The starting design is an antibody Fv that sits against the β-strands of a sporulation protein from Clostridia, making its contacts through the VH loops. Every structure and outcome here is a prediction, and none comes from measurement.

Target: MRLYDEILKKLGGGESELAAGARYTVLPGRGGYFQGVKTVSEFSPERVILCFRRAVLEIEGCNFTVEKYCDGDLELSGKILCIKLSEG

Starting design: VH: EVQLVESGGGLVQPGGSLRLSCVASGFYFRYSYMNWVRQAPGKGLEWLSYINRDSSTIYYADSVKGRFTISRDNAKNSMYLQMNSLRAEDTAVYYCVRNELFPGGGKFHDIMYSWGQGTLVTVSS VL: DIVMTQSPLSLPVTPGEPASISCRSSQSLLDDGANYLDWYLQKPGQSPQLLIYLASNRASGVPDRFSGSGSGTDFTLKISRVEAEDVGVYYCMQSLGLPTFGQGTRLEIK

Backbone model:
């Protein structure tokens, strides 16, 4: 976990600017880290839906598991194939 | 803030019908999983029905199966309970209940978390 | 249906003292490493609120004086030091099958 955090910092993350305050970082083939999550609306090995203050992320992939979820910070393990943003 | 507001309760005679409504706000209703739960006066809680986000999965307790019908209208942020062939034992406060996903063991689990204030149905002649 | 049996049904307690509520299911609630047993509190005049989910996890905002334990068919809710605000009816509920509740345990200050 500590090494993982350092690798994530060094890569700079695949940060995507969402309207108002949602941020995420993708590690190719390993998963991602999502900040500002208000609600997890779906979680399966193939699909995750995250609701933010003004946005919804629909994440498709495989082998999803949660590594950490605390204070709106979600660490997702698995292979992310698609992230779709929609206005809430 | 999450709000669930039930309405449509009242006095009805045995054999009658009544339709309850639950209007939701403060969350993305179209992604929610919803329940009806009732509580007879001075008695315990009884789960009645469940509906998933697109109405493709619906369950009923045996006590109401065939008489009650759950439905939802995601465009109106609303869930409904159509109650037919009402009996005296259906007298209760009826709650609208929203599930949330909670973490456990590397997964998320569907847990009844948000409850409305309830609407009273009285079945009496 | 899975039958949930609580004891005691009435629980008078002295403030500051511990309390313990038992819940037993007619079949095991353990599936794939998880126990599908939740605890709710209904305070006077209020809707039920979640206290504990999956046997032992405290819901957000629930004081750490509340704890849940048990596995399979036998579960316990403990309150380490009862406070006046803890008065109400406690329900266990299983969600392994179609949800069913225990009869409730009324906790009162004596």
């Amino acid at each position: 976990m500590r090494l993982y955090d350092e690798i994530l910092k060094k890569l700079g993350g695949g940060e995507s600017e969402l309207a108002a305050g949602a941020r995420y970082t993708v590690l190719p083939g390993r998963g991602g880290y999502f900040q500002g999550v208000k609600t997890v609306s779906e979680f399966s090995p193939e699909r995750v839906i995250l609701c933010f203050r003004r946005a919804v992320l629909e994440i498709e992939g495989c082998n999803f598991t949660v590594e950490k979820y605390c204070d709106g910070d979600l660490e997702l393990s698995g292979k992310i194939l698609c992230i779709k943003l929609s206005e809430g | 803030e999450v709000q669930l507001v039930e309405s449509g309760g009242g006095l009805v005679q045995p054999g009658g019908s009544l339709r309850l409504s639950c209007v939701a706000s403060g969350f993305y209703f179209r992604y929610s999983y919803m329940n009806w739960v009732r509580q007879a006066p001075g008695k315990g809680l009884e789960w009645l029905s469940y509906i998933n986000r697109d109405s493709s999965t619906i369950y009923y307790a045996d006590s109401v199966k065939g008489r009650f019908t759950i439905s939802r209208d995601n465009a109106k942020n609303s869930m409904y309970l159509q109650m037919n062939s009402l009996r005296a034992e259906d007298t209760a406060v009826y709650y609208c209940v929203r599930n949330e996903l909670f973490p456990g063991g590397g997964k998320f689990h569907d847990i009844m978390y948000s409850w409305g204030q309830g609407t009273l149905v009285t079945v009496s002649s | 249906d899975i039958v949930m049996t609580q004891s005691p049904l009435s629980l008078p307690v002295t403030p500051g003292e511990p309390a313990s509520i038992s819940c037993r299911s007619s079949q095991s609630l353990l599936d794939d490493g998880a126990n599908y047993l939740d605890w709710y509190l209904q305070k006077p005049g209020q809707s039920p609120q979640l206290l504990i989910y999956l046997a032992s996890n405290r819901a957000s905002g629930v004081p750490d004086r509340f704890s849940g334990s048990g596995s399979g068919t036998d579960f316990t809710l403990k309150i380490s030091r009862v406070e006046a605000e803890d008065v109400g009816v406690y329900y266990c509920m299983q969600s392994l099958g179609l949800p069913t509740f225990g009869q409730g345990t009324r906790l009162e200050i004596k």

Numbering is sequential along each chain; antibody residues are marked VH or VL, and unmarked residues are the target's. In CDR-H1, VH Y28 and VH Y31 cover the patch around I49, C51 and V56. In CDR-H2, VH R53 pairs with E42. CDR-H3 lays VH L101 along V40–E42 and sets VH F108 among V40, F43, V66, Y69 and L74.

The first variant is VH R53→K/R98→S/L101→Q. The old residues, respectively, form the E42 salt bridge, graze T39 and lie along V40–E42. Computed binding goes down. No reliable pose emerges, so contacts cannot explain the loss.

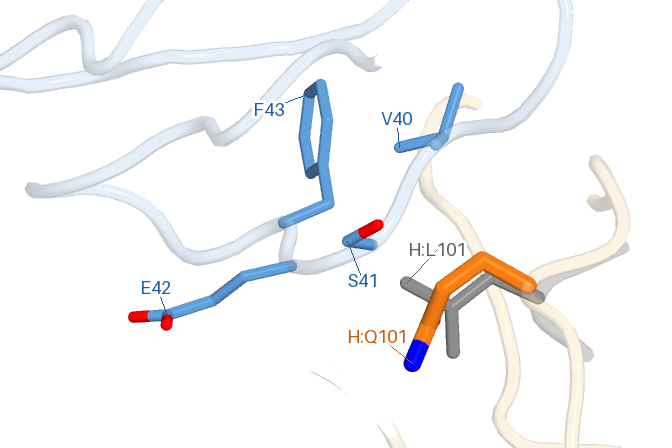
VH L101→Q beside target V40–F43, with the old side chain gray, the new one orange and the target blue. These views use one predicted model apiece and draw its polar contacts as dashes; the discussion ignores those that don't recur across predictions.

VH Y28→T/L101→V replaces that same leucine and a tyrosine resting on C51, V56 and G88. By the model, this variant is less likely to bind. Its placement is uncertain, though both shorter side chains may cover too little surface.

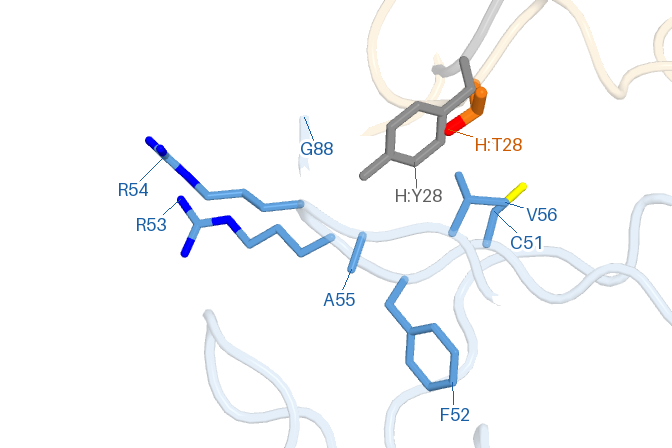
VH Y28→T with target C51–V56 and G88.

In VH L101→M/F108→W, the leucine changes along with the phenylalanine among V40, F43, V66 and Y69. Computed binding goes down, with no dependable pose. Both replacements are hydrophobic, hinting that shape matters too.

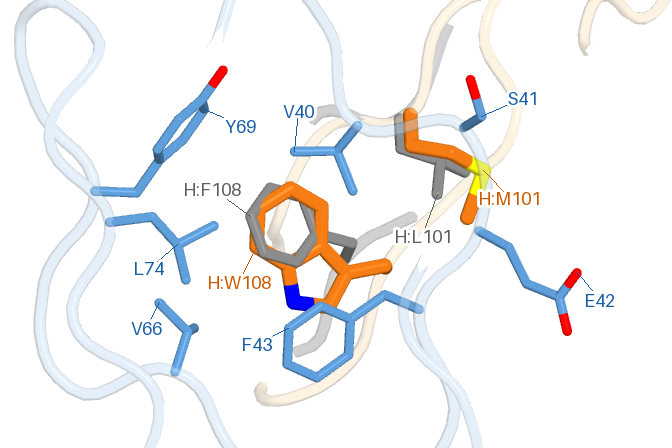
VH L101→M/F108→W with target V40–F43, V66, Y69 and L74.

VH Y33→R/P103→F exchanges a tyrosine without steady contact and a proline touching Y69. Computed binding goes up sharply, and this becomes the parent sequence. VH R33 hydrogen-bonds to the S41 backbone, VH F103 covers V66 as well as Y69, and VH Y28 gains a hydrogen bond to the F52 backbone. Polar anchoring and broader hydrophobic cover may both contribute.

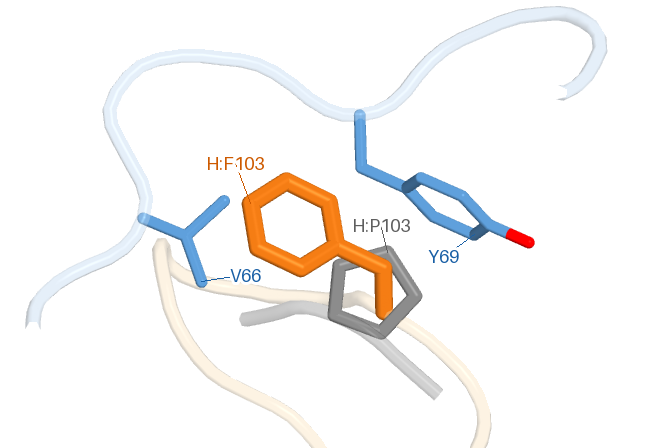
VH P103→F beside target V66 and Y69.

Next comes VH R30→T/Y31→T. The arginine only brushes V56 and S86, while the tyrosine lies against I49, V56 and E58 and hydrogen-bonds to E58 and S41. The model finds the variant less likely to bind. VH T30 has no steady contact; VH T31 reaches S41 and I49 but loses V56 and E58, probably because it is too short.

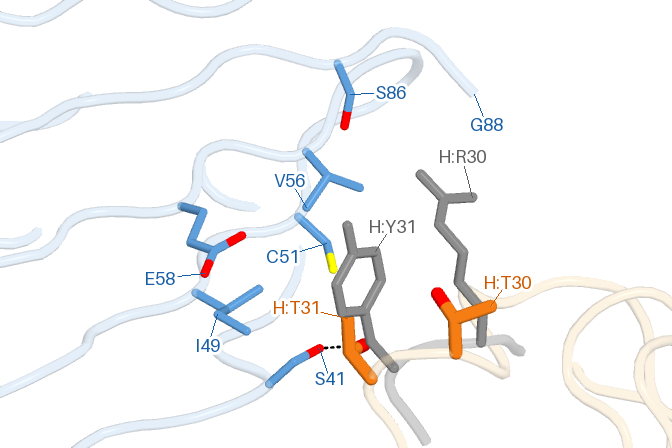
VH R30→T/Y31→T near target S41, I49, V56, E58 and S86.

VH R53→K/G104→V/G106→K alters the partner of E42, a glycine without steady contact and a glycine grazing V66. Computed binding goes up, and all three substitutions join the parent sequence. VH K53 keeps the salt bridge, still near the like-charged R47; VH V104 makes no steady contact; VH K106 skims V66 and E67. A positive charge near E67 may help, but the contacts change too little to say.

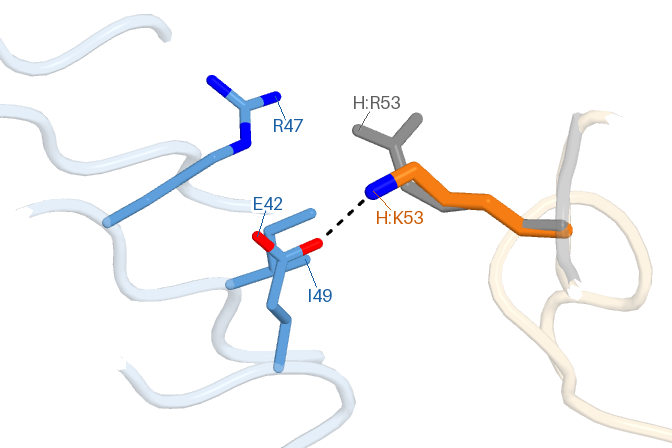
VH R53→K with target E42, R47 and I49.

VH R30→L/K53→R/F103→M changes an arginine now without steady contact, the lysine paired with E42 and the ring on V66 and Y69. Here computed binding goes down. VH L30 stays unengaged and VH M103 keeps both neighbours, while VH R53 loses the salt bridge but remains near R47. Either that loss or the missing ring could be responsible.

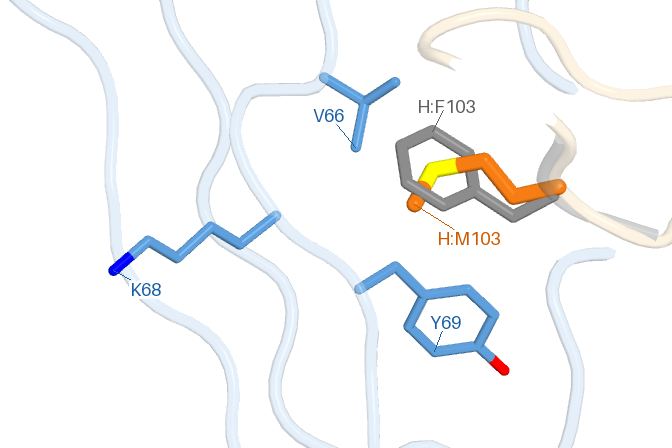
VH F103→M beside target V66, K68 and Y69.

With VH L101→K/K106→W, the outgoing leucine contacts V40 and E42, and the outgoing lysine skims V66 and E67. The variant is far less likely to bind, by the model. VH K101 lies on V40 and S41, VH W106 meets E67, and VH Y28 loses its bond to F52. Placing a charge beside hydrophobic V40 may be costly.

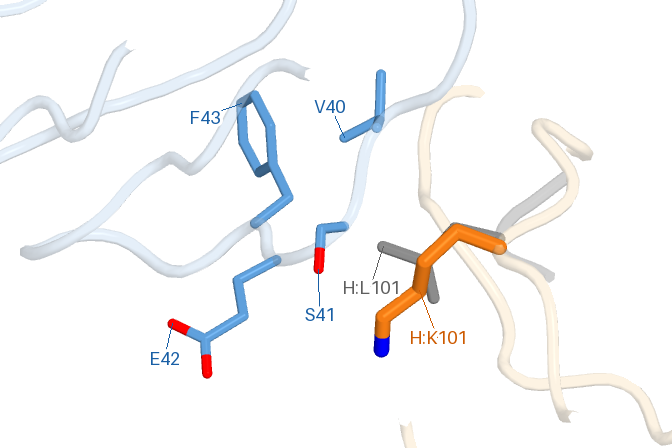
VH L101→K along target V40–F43.

VH Y31→A/R33→T/F108→L replaces the tyrosine bonded to E58, the arginine bonded to S41 and the ring among V40, F43, V66 and Y69. Computed binding goes down steeply. With no trustworthy pose, the loss cannot be traced to one site.

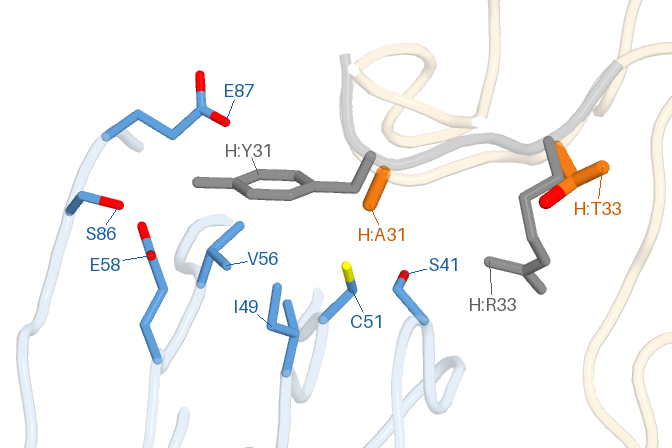
VH Y31→A/R33→T, laid onto the parent's pose, near target S41, I49, V56 and E58.

VH F103→P/V104→G/K106→G restores the starting CDR-H3; of the outgoing residues, only the phenylalanine has substantial contacts, with V66 and Y69. By the model, binding becomes much less likely. VH P103 reaches only Y69, and neither glycine holds a contact. Since VH R33 and VH K53 remain, the three loop substitutions evidently matter as a group.

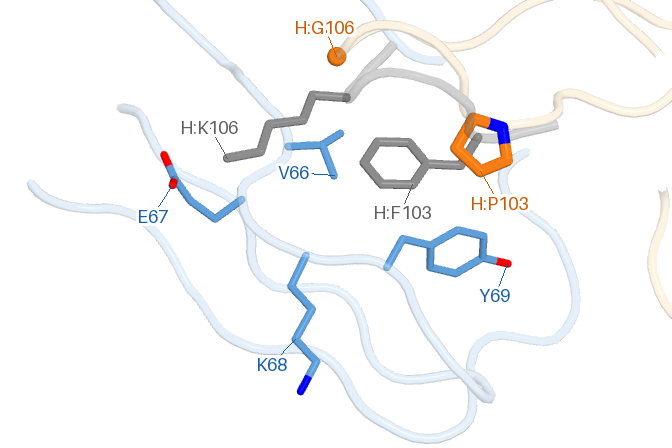
VH F103→P/K106→G with target V66–Y69.

VH R30→Y/Y31→P/L101→G changes the unengaged arginine, the tyrosine on I49, V56 and E58, and the leucine on V40 and E42. Computed binding goes far down. VH Y30 grazes E58, VH P31 sits on S41, I49 and C51, and VH G101 bonds backbone to backbone with V40. VH Y28 shifts from C51 and F52 toward R54 and A55, and VH F108 loses V66. The new contacts apparently cannot make up for two large side chains.

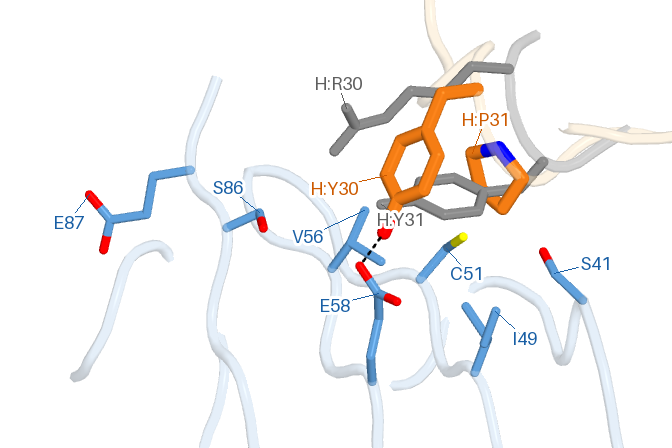
VH R30→Y/Y31→P near target S41, I49, C51 and E58.

In VH R33→Y/L101→T/K106→L, the old residues respectively bond to S41, contact V40 and E42, and skim V66 and E67. The model rates this variant much less likely to bind. VH Y33 keeps the S41 bond, VH T101 bonds to the V40 backbone but loses E42, and VH L106 has no steady contact. VH Y28 again trades F52 for R54 and A55. An added hydrogen bond seems not to offset the altered fit.

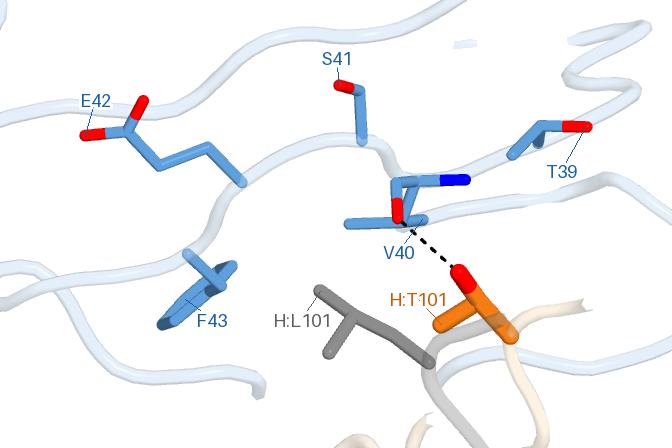
VH L101→T along target T39–F43.

VH R30→Y/K53→R revisits the unengaged arginine and the lysine paired with E42. Computed binding goes down. VH Y30 makes no steady contact and VH R53 retains the salt bridge, so the contacts offer no explanation.

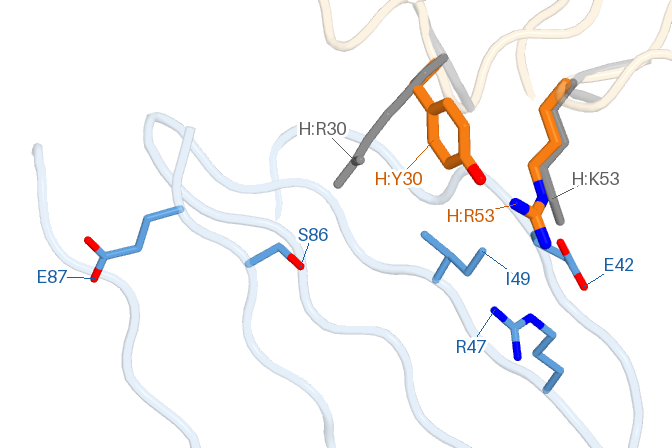
VH R30→Y/K53→R with target E42, R47, I49, S86 and E87.

VH Y31→I/K106→L/F108→L puts aliphatic side chains in place of the tyrosine bonded to E58, the lysine near E67 and the ring between F43 and Y69. The result is far less likely to bind, by the model. Its pose is unresolved, but aliphatic groups may be poor stand-ins for one or both rings.

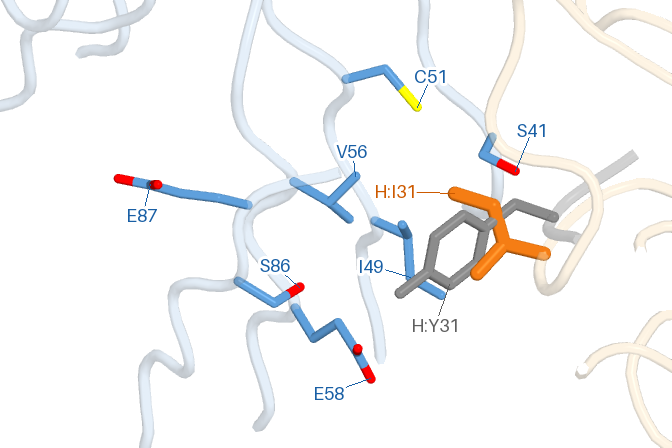
VH Y31→I near target S41, I49, V56 and E58.

VH R33→L/L101→Y replaces the arginine bonded to S41 and the leucine on V40 and E42. Computed binding goes down markedly. VH L33 has no steady contact, while VH Y101 spans V40–E42. The lost hydrogen bond, the added bulk or both could account for it.

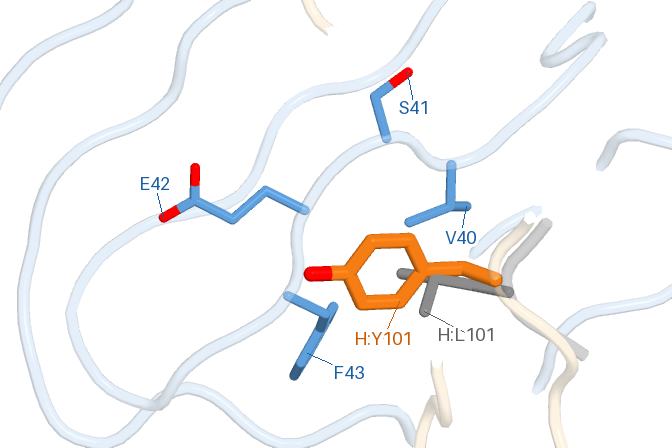
VH L101→Y along target V40–F43.

VH Y28→W/H109→F comes with VL D31→S. Only the tyrosine has steady contacts, resting on C51 and V56 and bonding to the F52 and A55 backbones. Computed binding goes up, giving a new parent sequence. VH W28 keeps the F52 bond and spreads over C51, R54, A55, V56 and G88. Its larger ring is a plausible cause, although VH F109 and VL S31, still without steady contacts, could act indirectly.

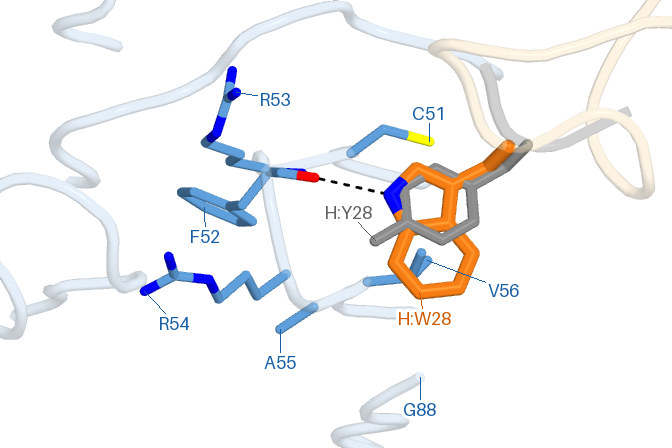
VH Y28→W with target C51–V56 and G88.

VH R33→Q/K106→R/F108→Y alters the arginine bonded to S41, a lysine now salt-bridged to E67 and the ring among V40, F43, V66 and Y69. Computed binding goes down a long way. VH Q33 only grazes S41, while VH R106 keeps the bridge. VH Y108 contacts just F43, bonding to its backbone, and VH F103 picks up V40 and F43. The added hydroxyl may displace the ring, compounding the lost S41 bond.

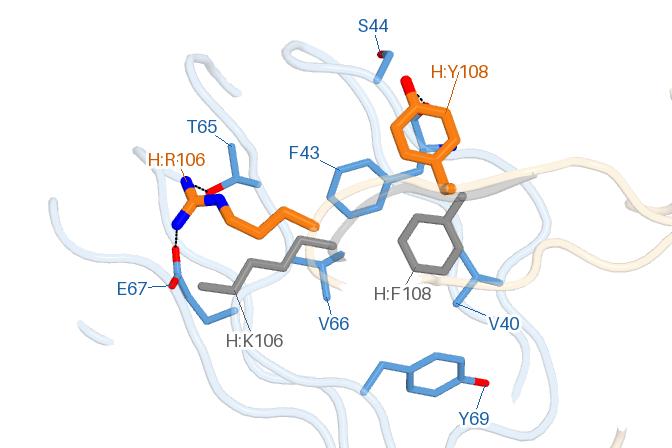
VH K106→R/F108→Y with target V40, F43, V66, E67 and Y69.

The best design carries VH Y28→W/Y33→R/R53→K/P103→F/G104→V/G106→K/H109→F and VL D31→S. By the model, it is far more likely to bind than the starting design, and its interface is confidently predicted.

Final design: VH: EVQLVESGGGLVQPGGSLRLSCVASGFWFRYSRMNWVRQAPGKGLEWLSYINKDSSTIYYADSVKGRFTISRDNAKNSMYLQMNSLRAEDTAVYYCVRNELFFVGKKFFDIMYSWGQGTLVTVSS VL: DIVMTQSPLSLPVTPGEPASISCRSSQSLLSDGANYLDWYLQKPGQSPQLLIYLASNRASGVPDRFSGSGSGTDFTLKISRVEAEDVGVYYCMQSLGLPTFGQGTRLEIK

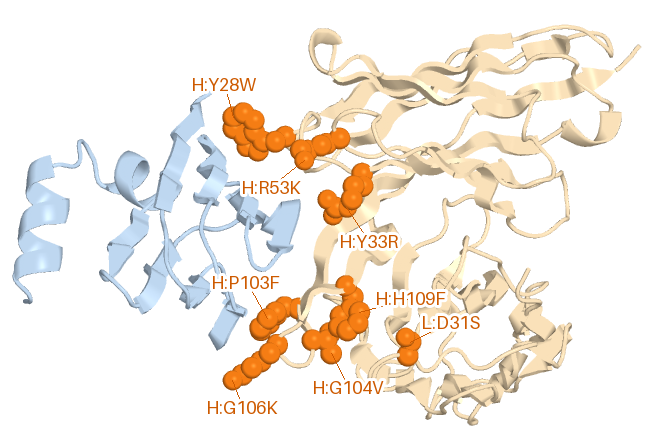
The final complex, with the target pale blue, the binder pale orange and side chains that differ from the start as orange spheres.

The predictions favor aromatic cover of two target patches. On one, VH W28 spreads around C51 and V56, while VH Y31 lies on I49 and bonds to E58. On the other, VH F103 and VH F108 share V66 and Y69, the latter also reaching V40 and F43, with a medium-sized hydrophobic residue, VH L101, alongside. Around these, the favored side chains are positive: VH R33 at the S41 backbone, VH K53 at E42 and VH K106 at E67.

The predictions argue against removing the ring at VH 31, swapping the phenylalanine at VH 108 for leucine, tyrosine or tryptophan, or replacing VH L101, since every variant doing so has lower computed binding. Because the substitutions came in groups, these preferences are inferences, best supported where the same pattern recurs.